Side-chain swaps in a nanobody against a MerR family regulator

The target, a MerR family transcriptional regulator from Actinomycetes (possibly just one domain of it): MRIGEVAASSGVSVRALRYYEEQGLLVAERSASGQRRYPPEAVDRVRFIQSLYAAGLGSRAVLPILPCLEHGVLTEKMHEQLLTERARVQAQLEELTATRDKLDEVIRLGQANRVGAGPDADRGGCTGSPTPGR

The starting binder, a 121-residue nanobody: QVQLVESGGGLVQAGDSLRLSCAASGLTPDIINLGWFRQAPGREREFVASIKWSDGNTYGTDSVKGRFAISRDNAKNTMYLQMNSLKPEDTAVYYCAARRIGGEYFVWDYWGQGTQVTVSS

Predicted starting complex, target first:
Amino acid sequence: MRIGEVAASSGVSVRALRYYEEQGLLVAERSASGQRRYPPEAVDRVRFIQSLYAAGLGSRAVLPILPCLEHGVLTEKMHEQLLTERARVQAQLEELTATRDKLDEVIRLGQANRVGAGPDADRGGCTGSPTPGR
Amino acid sequence: QVQLVESGGGLVQAGDSLRLSCAASGLTPDIINLGWFRQAPGREREFVASIKWSDGNTYGTDSVKGRFAISRDNAKNTMYLQMNSLKPEDTAVYYCAARRIGGEYFVWDYWGQGTQVTVSS
């Protein structure tokens, strides 16, 4: 397949495919005339790369997950890399959860002392700023 | 319709060789690869070897590396598994399978009925 056909079939731009080649994630074949060609399975490879990018992986994390994809198998090395990336995402989720819980506590503690419930609620009393154009 | 028919199984002794054949019919241009799986009694089906149908590139699992060789004859639409230095642990039903483009990742779409290989010690 030509690069434009791969782009159309996989739903990504030609520019994205060239980026994948620069990153070592996609390899073009050369025809006898030197033209860049892709096997039909390149469409599935591109879709897989996109799904990993959507999960927040960078090219360095994606590269070791790709061997043997075209053989329809998940090798032990590919599986270990996926588990490593899952663990990283899980740790980020835990950090964000702790941050959200902290904010909830601050909001809860401030509820009984909320100020500015009235027509002049947004006057900025703590800064002393004058109200323009009265 | 894609159809896969295995043959060549049998009862052999440890150290013997067997050659399995998978006759494929109805292959469409979207078939990416064919492969061999095996299932021993009471165990999950496991991957053995795969060959890309377009270019003949192969991959085999470590447990059979150096002993089994997958090959193809595109003129006959037939895939082979040459099994050498057979061990009792190779006893299983061997399945031919095919995978197509556009399917789910790591999922094989078509399966044969299987052929029994039994290796006695």
């Amino acid at each position: 397949m030509r690069i434009g056909e791969v782009a159309a079939s996989s739903g990504v731009s030609v520019r994205a495919l060239r980026y994948y080649e620069e990153q070592g994630l996609l390899v073009a074949e050369r025809s006898a005339s030197g033209q860049r060609r892709y096997p039909p399975e390149a469409v599935d490879r591109v879709r897989f790369i996109q799904s990993l990018y959507a999960a927040g992986l960078g090219s360095r994390a994606v590269l070791p997950i790709l061997p043997c994809l075209e053989h329809g198998v998940l090798t032990e090395k590919m599986h270990e890399q996926l588990l490593t990336e899952r663990a990283r995402v899980q740790a980020q989720l835990e950090e964000l959860t702790a941050t959200r819980d902290k904010l909830d506590e601050v909001i809860r503690l401030g509820q009984a002392n909320r100020v500015g419930a009235g027509p002049d609620a947004d006057r900025g009393g703590c800064t002393g700023s004058p109200t323009p154009g009265r | 319709q894609v159809q896969l028919v295995e043959s060549g199984g049998g009862l052999v002794q440890a150290g013997d060789s067997l050659r399995l054949s998978c006759a494929a019919s109805g292959l469409t241009p979207d078939i990416i690869n064919l492969g061999w799986f095996r299932q021993a009694p009471g165990r999950e089906r496991e991957f053995v070897a795969s060959i890309k149908w377009s270019d003949g590139n192969t991959y085999g699992t470590d447990s059979v590396k150096g002993r089994f060789a997958i090959s193809r004859d595109n003129a006959k639409n037939t895939m082979y598994l040459q099994m050498n230095s057979l061990k009792p642990e190779d006893t299983a039903v061997y399945y031919c399978a095919a995978r197509r483009i556009g399917g789910e990742y790591f999922v094989w779409d078509y399966w044969g009925q299987g052929t029994q290989v039994t290796v006695s010690s």

The site comprised a helical stretch of the target from Pro40 to Ser51 and a helix running into a loop from Cys68 to Thr75. The nanobody's CDR3 spanned both, while CDR1 and CDR2 met the target's Glu41 and His71. Numbering is sequential along each chain, not an antibody scheme. All structures and changes in binding here were computed, not measured.

In round 1, with p.Asn33Gly/p.Gly102Ala, the predicted association with the target deteriorated sharply, and no reliable pose emerged. Asn33 in CDR1 had hydrogen-bonded to the backbone of target Glu70 and His71, which glycine has no side chain to do. Gly102 in CDR3 had bonded through its own backbone to target Asp44, where a methyl might crowd the fit. The starting binder remained the working design.

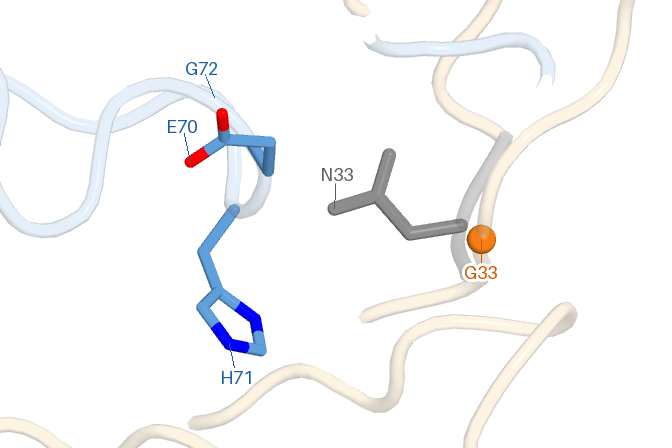
The p.Asn33Gly swap overlaid on the earlier pose near target Glu70, His71 and Gly72, with the old side chain gray, the new one orange and target residues blue. Here and below, any dashes link polar atoms that lie close in one sampled model; a bond that most other predictions lack is treated as absent in the text.

For predicted binding, round 2's p.Ile32Asn/p.Ser50Phe/p.Asn57Leu was very detrimental, leaving no trustworthy pose. Binder Ile32 had rested against target Glu41, and in CDR2, Ser50 had hydrogen-bonded to target His71 while Asn57 only grazed it. Replacing a small hydroxyl with a phenyl ring was a plausible culprit, though the swaps were not separated.

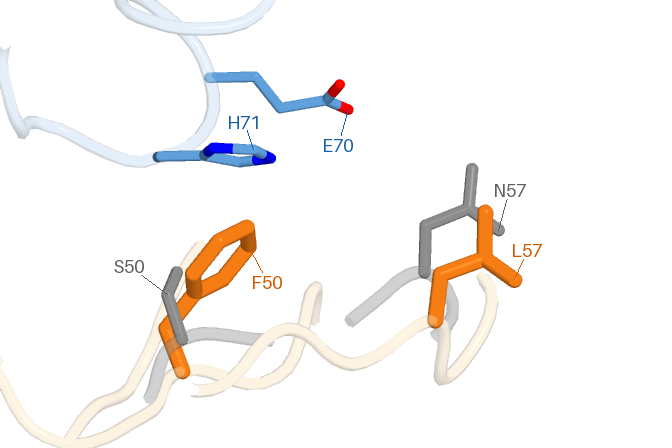
The p.Ser50Phe/p.Asn57Leu swaps beside target Glu70 and His71.

Introducing p.Ser54Gly/p.Gly102Pro/p.Gly103Pro in round 3 greatly lowered the predicted affinity, and the model could not place the binder with confidence. Binder Ser54 and Gly103 had only brushed target Glu41 and Arg47, respectively. Proline restricts the backbone and lacks an amide hydrogen, so consecutive prolines may have distorted the CDR3 turn that bonded to target Asp44.

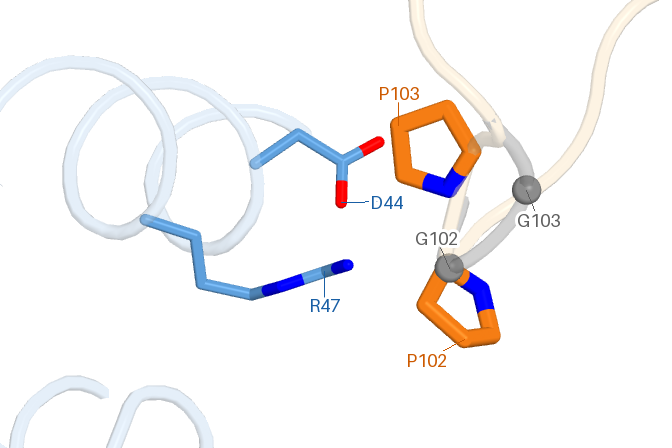
The p.Gly102Pro/p.Gly103Pro swaps overlaid on the earlier pose by target Asp44 and Arg47.

Relative to the working design, round 4's p.Arg100Lys/p.Ile101Val/p.Phe106Ile made a much poorer predicted binder, with no dependable pose. In CDR3, Arg100 had hardly met the target, but Ile101 had lain on target Pro40 and Val43, and Phe106 on target Phe48, Leu69, Val73, Leu74 and Met78. Smaller side chains probably covered these hydrophobic surfaces less well.

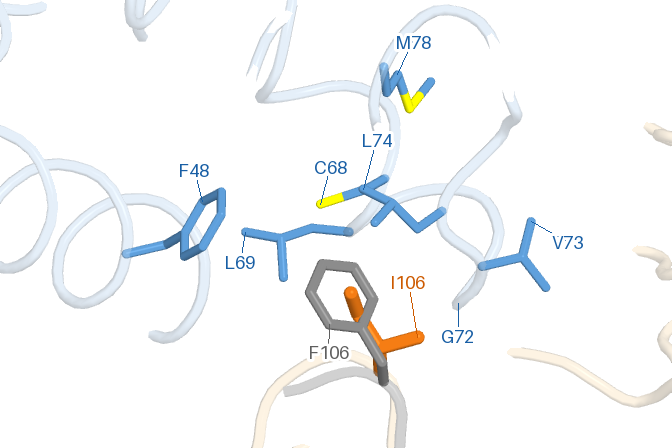
The p.Phe106Ile swap among target Phe48, Leu69, Val73, Leu74 and Met78.

Round 5 set p.Asn33Asp/p.Ile51Met/p.Phe106Leu against the working design: the variant was predicted to bind far more weakly, and its placement was uncertain. Aspartate cannot donate hydrogen bonds as the binder's Asn33 could, and it would bring negative charge near target Glu70. Leucine also removed the ring from the hydrophobic patch. Binder Ile51 had been marginal to the interface.

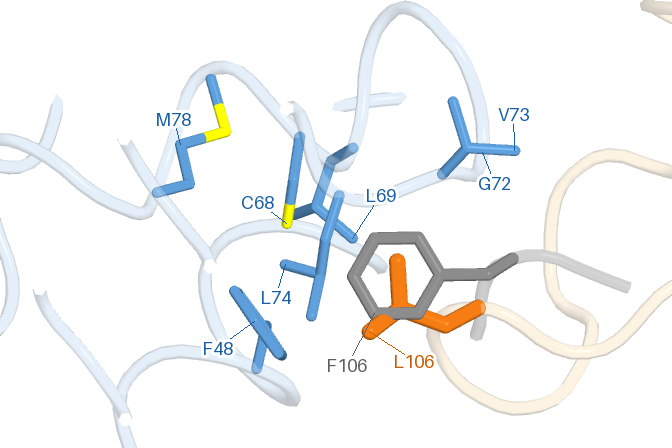
The p.Phe106Leu swap with target Phe48, Leu69, Val73 and Leu74.

The short version for round 6's p.Arg99Ser/p.Tyr105Thr was likely much worse binding, without a credible pose. In CDR3, Arg99 had hydrogen-bonded to the backbone of target Leu69 and Glu70, and Tyr105 had packed against target Phe48 and bonded to the backbone there and at Arg47. Both replacements were presumably too short to reach those partners.

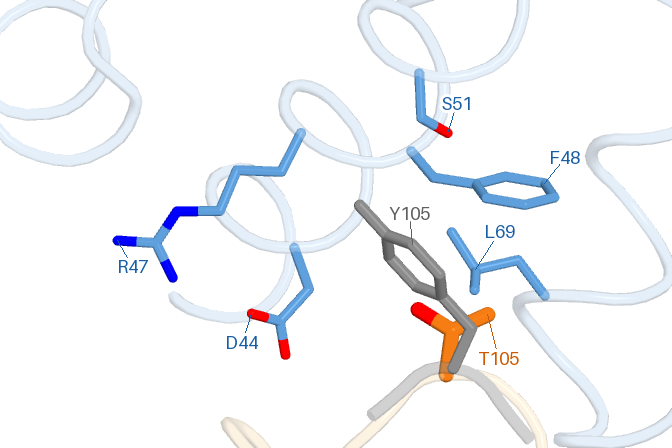
The p.Tyr105Thr swap near target Arg47, Phe48 and Ser51.

With p.Ser54Asn/p.Arg99Ser/p.Phe106Trp in round 7, the modelled association fell away steeply, and no pose was convincing. The binder's Ser54 had contributed little contact, but serine at 99 again gave up arginine's reach to the target backbone. Tryptophan kept position 106 aromatic, though its larger ring may not have fitted where phenylalanine sat.

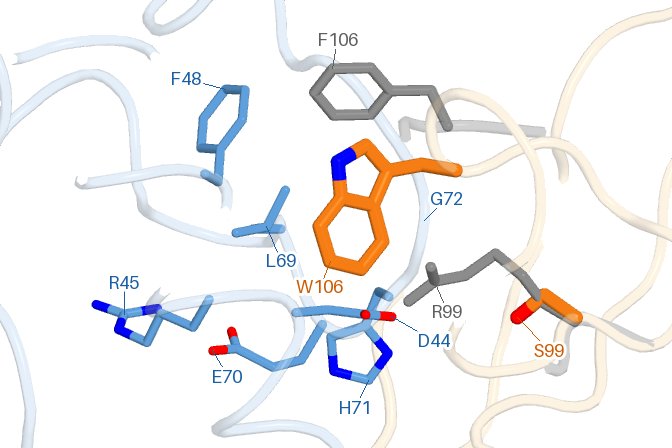
The p.Arg99Ser/p.Phe106Trp swaps overlaid on the earlier pose near target Phe48, Leu69, Glu70 and Gly72.

As far as predicted binding went, round 8's p.Asn57Tyr/p.Arg99Met/p.Phe106Trp was strongly detrimental and gave no settled pose. Methionine kept much of the length of the binder's Arg99 but none of its donor groups. Since tryptophan came along again, with a bulky tyrosine at the edge of target His71, the blame could not be assigned.

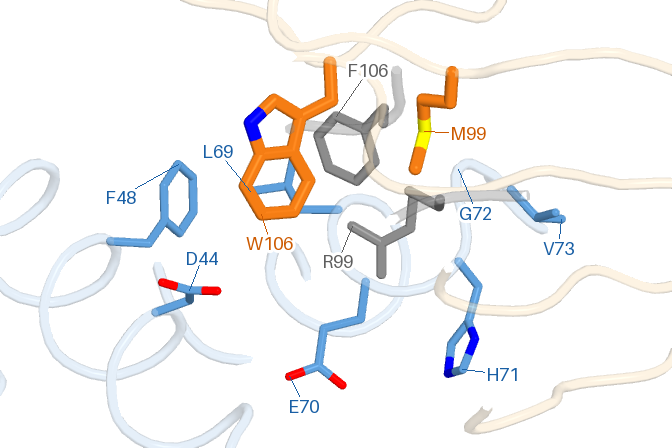
The p.Arg99Met/p.Phe106Trp swaps near target Phe48, Leu69, Glu70 and Val73.

Introducing p.Asp30Ser/p.Asn33Arg in round 9 raised the predicted affinity, and this became the working design. CDR1 position 30 had no stable target contact before or after. Arg33 kept the bond to the target's Glu70 backbone and the packing on His71, but not the His71 backbone bond. Elsewhere, binder Tyr105 gained a hydrogen bond to target Ser51 and packing on Leu69, and Phe106 reached target Cys68. Binder Tyr59 left Cys68, Arg99 lost its Leu69 bond, and Ser50 now bonded to the backbone of His71 instead of its side chain. Dropping an acid and adding a base may have suited this acidic site, but neither swap was tested alone.

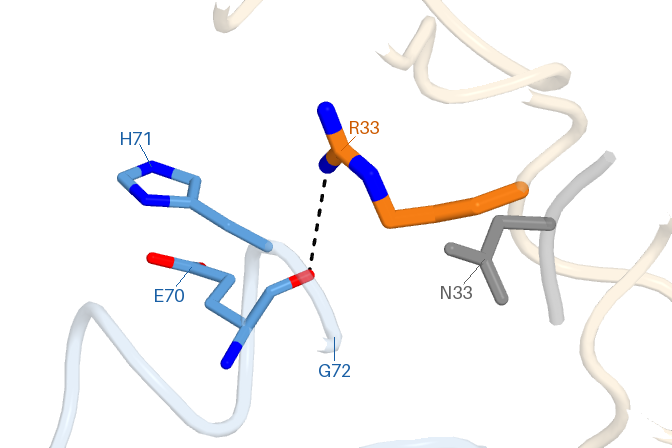
The p.Asn33Arg swap beside target Glu70, His71 and Gly72.

Compared with that working design, round 10's p.Gly102Asn/p.Tyr105Ile made a far poorer predicted binder that could not be positioned reliably. The binder's Tyr105 had covered target Phe48 and Leu69 while bonding to Ser51 and the Arg47 backbone. Branched isoleucine was probably a poor stand-in for the flat ring, and asparagine added bulk where Gly102 had approached target Asp44.

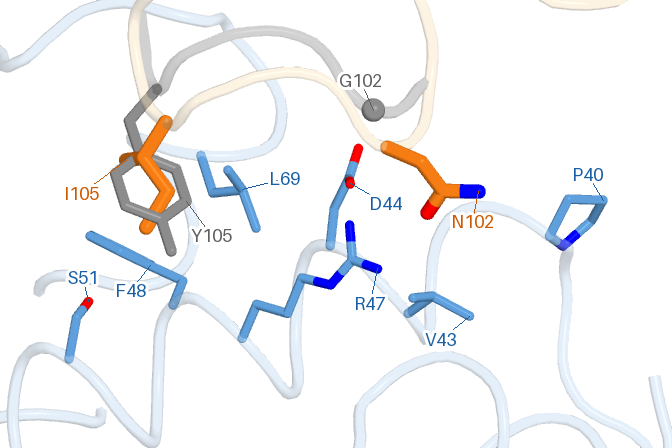
The p.Gly102Asn/p.Tyr105Ile swaps near target Asp44, Arg47, Phe48 and Leu69.

Round 11 pitted p.Ser50Arg/p.Tyr59Glu against the working design: much weaker binding was predicted, with no firm pose. In CDR2, Ser50 had bonded to the target's His71 backbone and Tyr59 had lain across His71 and Val73. Arginine may have been too large for the serine's place, and glutamate offered charge where a ring had provided packing.

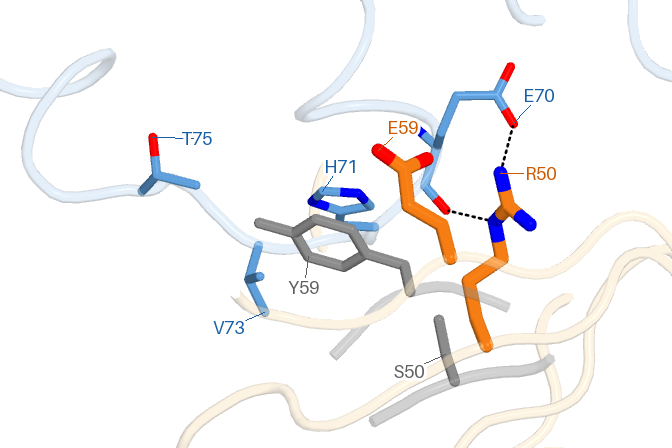
The p.Ser50Arg/p.Tyr59Glu swaps by target Glu70, His71 and Val73.

For round 12's p.Arg33Tyr/p.Arg99Val, the short answer was likely far worse binding, and the pose was unresolved. Binder Arg33 had bonded to the target's Glu70 backbone, and Arg99 had rested on target Gly72. A rigid ring and a short branched chain may have followed this stretch poorly, and both removed positive charge near Glu70.

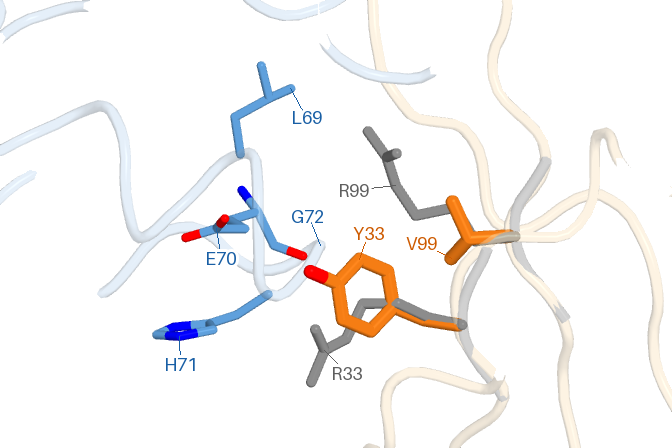
The p.Arg33Tyr/p.Arg99Val swaps overlaid on the earlier pose along target Leu69 to Gly72.

With p.Ser50Thr/p.Tyr105Lys in round 13, the predicted association deteriorated badly, although a pose was obtained. Binder Thr50 only skimmed target His71, losing serine's backbone bond. Lys105 still touched target Phe48 and Leu69 but made neither of tyrosine's hydrogen bonds. Binder Phe37 gained contact with target Val73, and Phe106 replaced Trp108 in packing on target Gly72. A flexible, charged chain seemed an ill match for the hydrophobic surface, though threonine's extra methyl could also have mattered.

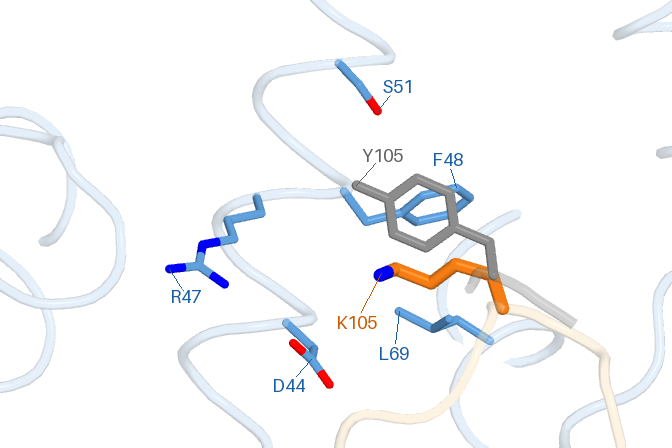
The p.Tyr105Lys swap near target Arg47, Phe48, Ser51 and Leu69.

In predicted binding terms, round 14's p.Gly102Asn/p.Tyr105His was highly detrimental. Binder Asn102 lost glycine's backbone bond to target Asp44 and made only glancing contacts. His105 packed on target Arg47, Phe48 and Leu69 and bonded to Asp44 in place of Ser51 and Arg47, while binder Trp108 again ceded its packing on target Gly72 to Phe106. These contacts did not fully explain so large a drop, but the lost backbone bond and the more polar ring were both suspects.

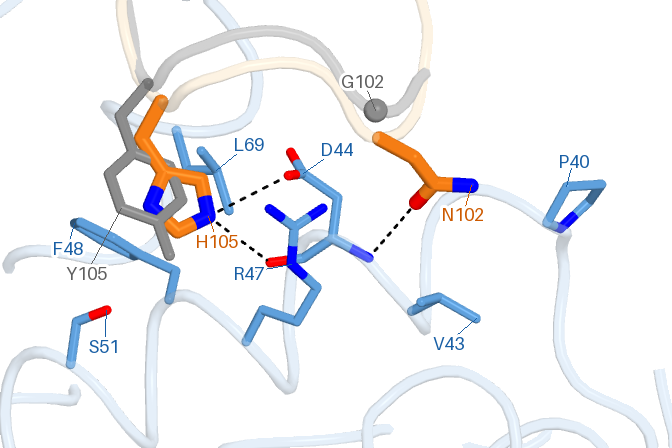
The p.Gly102Asn/p.Tyr105His swaps near target Asp44, Arg47, Phe48 and Leu69.

Introducing p.Ile32Leu/p.Arg33Gln/p.Tyr105Phe in round 15 increased the predicted affinity, and the variant took over as the working design. Binder Leu32 packed on target Glu41, which Ile32 had by then only grazed. Gln33 gave up packing on target His71 but bonded to the backbone of both Glu70 and His71, and binder Arg99 regained its bond to the target's Leu69 backbone. Phe105 shed tyrosine's hydrogen bonds and lay against target Arg47, Phe48 and Leu69. That suggested the ring mattered more than the hydroxyl, and that position 33 did not need a charge, although the credit belonged to the swaps jointly.

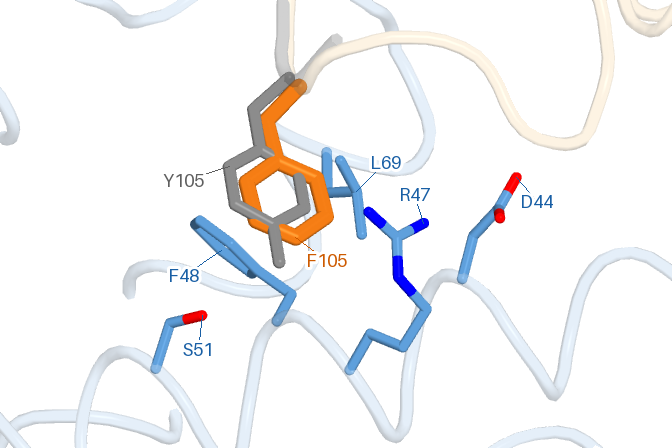
The p.Tyr105Phe swap with target Arg47, Phe48, Ser51 and Leu69.

Measured against this design in the model, round 16's p.Leu32Ile/p.Gln33Asn/p.Val107Ile made a poorer predicted binder. Binder Asn33, a methylene shorter than glutamine, kept the bond to target Glu70 but lost the one to His71. Ile32 touched target Glu41 and Asp44, binder Lys52 and Ser54 gained contacts with Glu41, and position 107 still had no lasting partner. Since asparagine had made both bonds in the starting binder, length alone was not a full explanation.

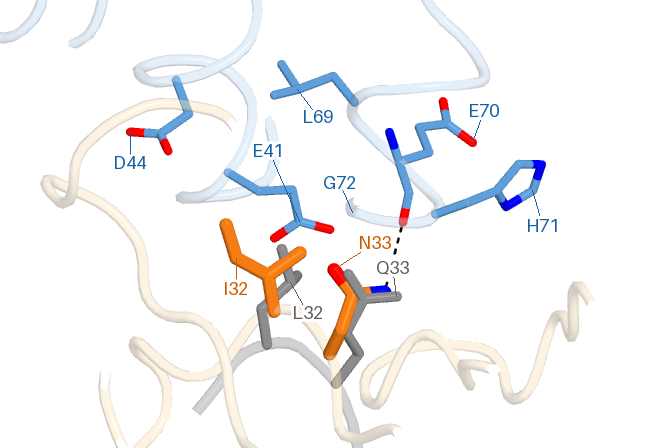
The p.Leu32Ile/p.Gln33Asn swaps near target Glu41, Asp44, Glu70 and His71.

Round 17 compared p.Arg99Tyr/p.Ile101Tyr/p.Phe106Leu with the working design: the variant was expected to bind more weakly. Binder Tyr99 kept the bond to the target's Leu69 backbone and added packing, and Tyr101 stayed on target Pro40 and Glu41. Leu106, however, touched only target Cys68 and Gly72, abandoning Phe48, Leu69, Val73 and Leu74. Binder Gln33 and Ser50 lost their bonds to the target's His71 backbone, and Lys52 lost its salt bridge to Glu41. New packing by Gln33 and Trp108 apparently did not compensate.

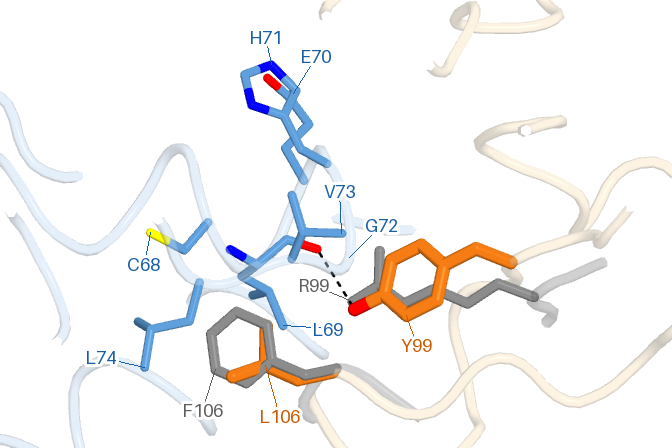
The p.Arg99Tyr/p.Phe106Leu swaps along target Cys68 to Leu74.

The best design overall came from round 15 and carried p.Asp30Ser/p.Ile32Leu/p.Asn33Gln/p.Tyr105Phe relative to the start. It was predicted to bind far better than the starting nanobody, with moderate confidence in the modelled interface.

Its sequence: QVQLVESGGGLVQAGDSLRLSCAASGLTPSILQLGWFRQAPGREREFVASIKWSDGNTYGTDSVKGRFAISRDNAKNTMYLQMNSLKPEDTAVYYCAARRIGGEFFVWDYWGQGTQVTVSS

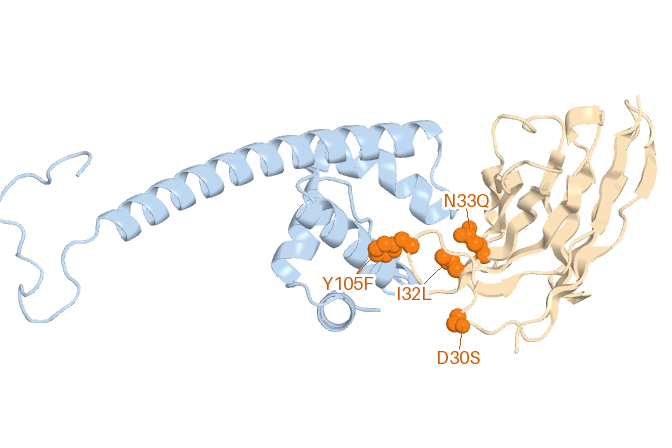
The whole final complex, with the target pale blue, the binder pale orange and side chains that differ from the start as orange spheres.

For this target, the predictions favored a pair of phenyl rings in CDR3: Phe105 on target Arg47, Phe48 and Leu69, and Phe106 on target Phe48, Cys68, Leu69, Val73 and Leu74. They also favored hydrogen bonds along the target backbone from Leu69 to Gly72, supplied by binder Gln33, a small Ser50, Arg99 and Trp108. Around that core, binder Gly102 bonded to target Asp44, Lys52 paired with target Glu41, Leu32 and Ile101 packed beside that glutamate, and Phe47 and Tyr59 covered target Val73.

The changes to avoid, going by the predictions, were anything larger than glycine at binder position 102 or serine at 50, aliphatic or strongly polar residues at 105, replacing Phe106, shortening Arg99, and putting acids near target Glu70 and His71. Every swap was made alongside others, so these remain inferences from combinations.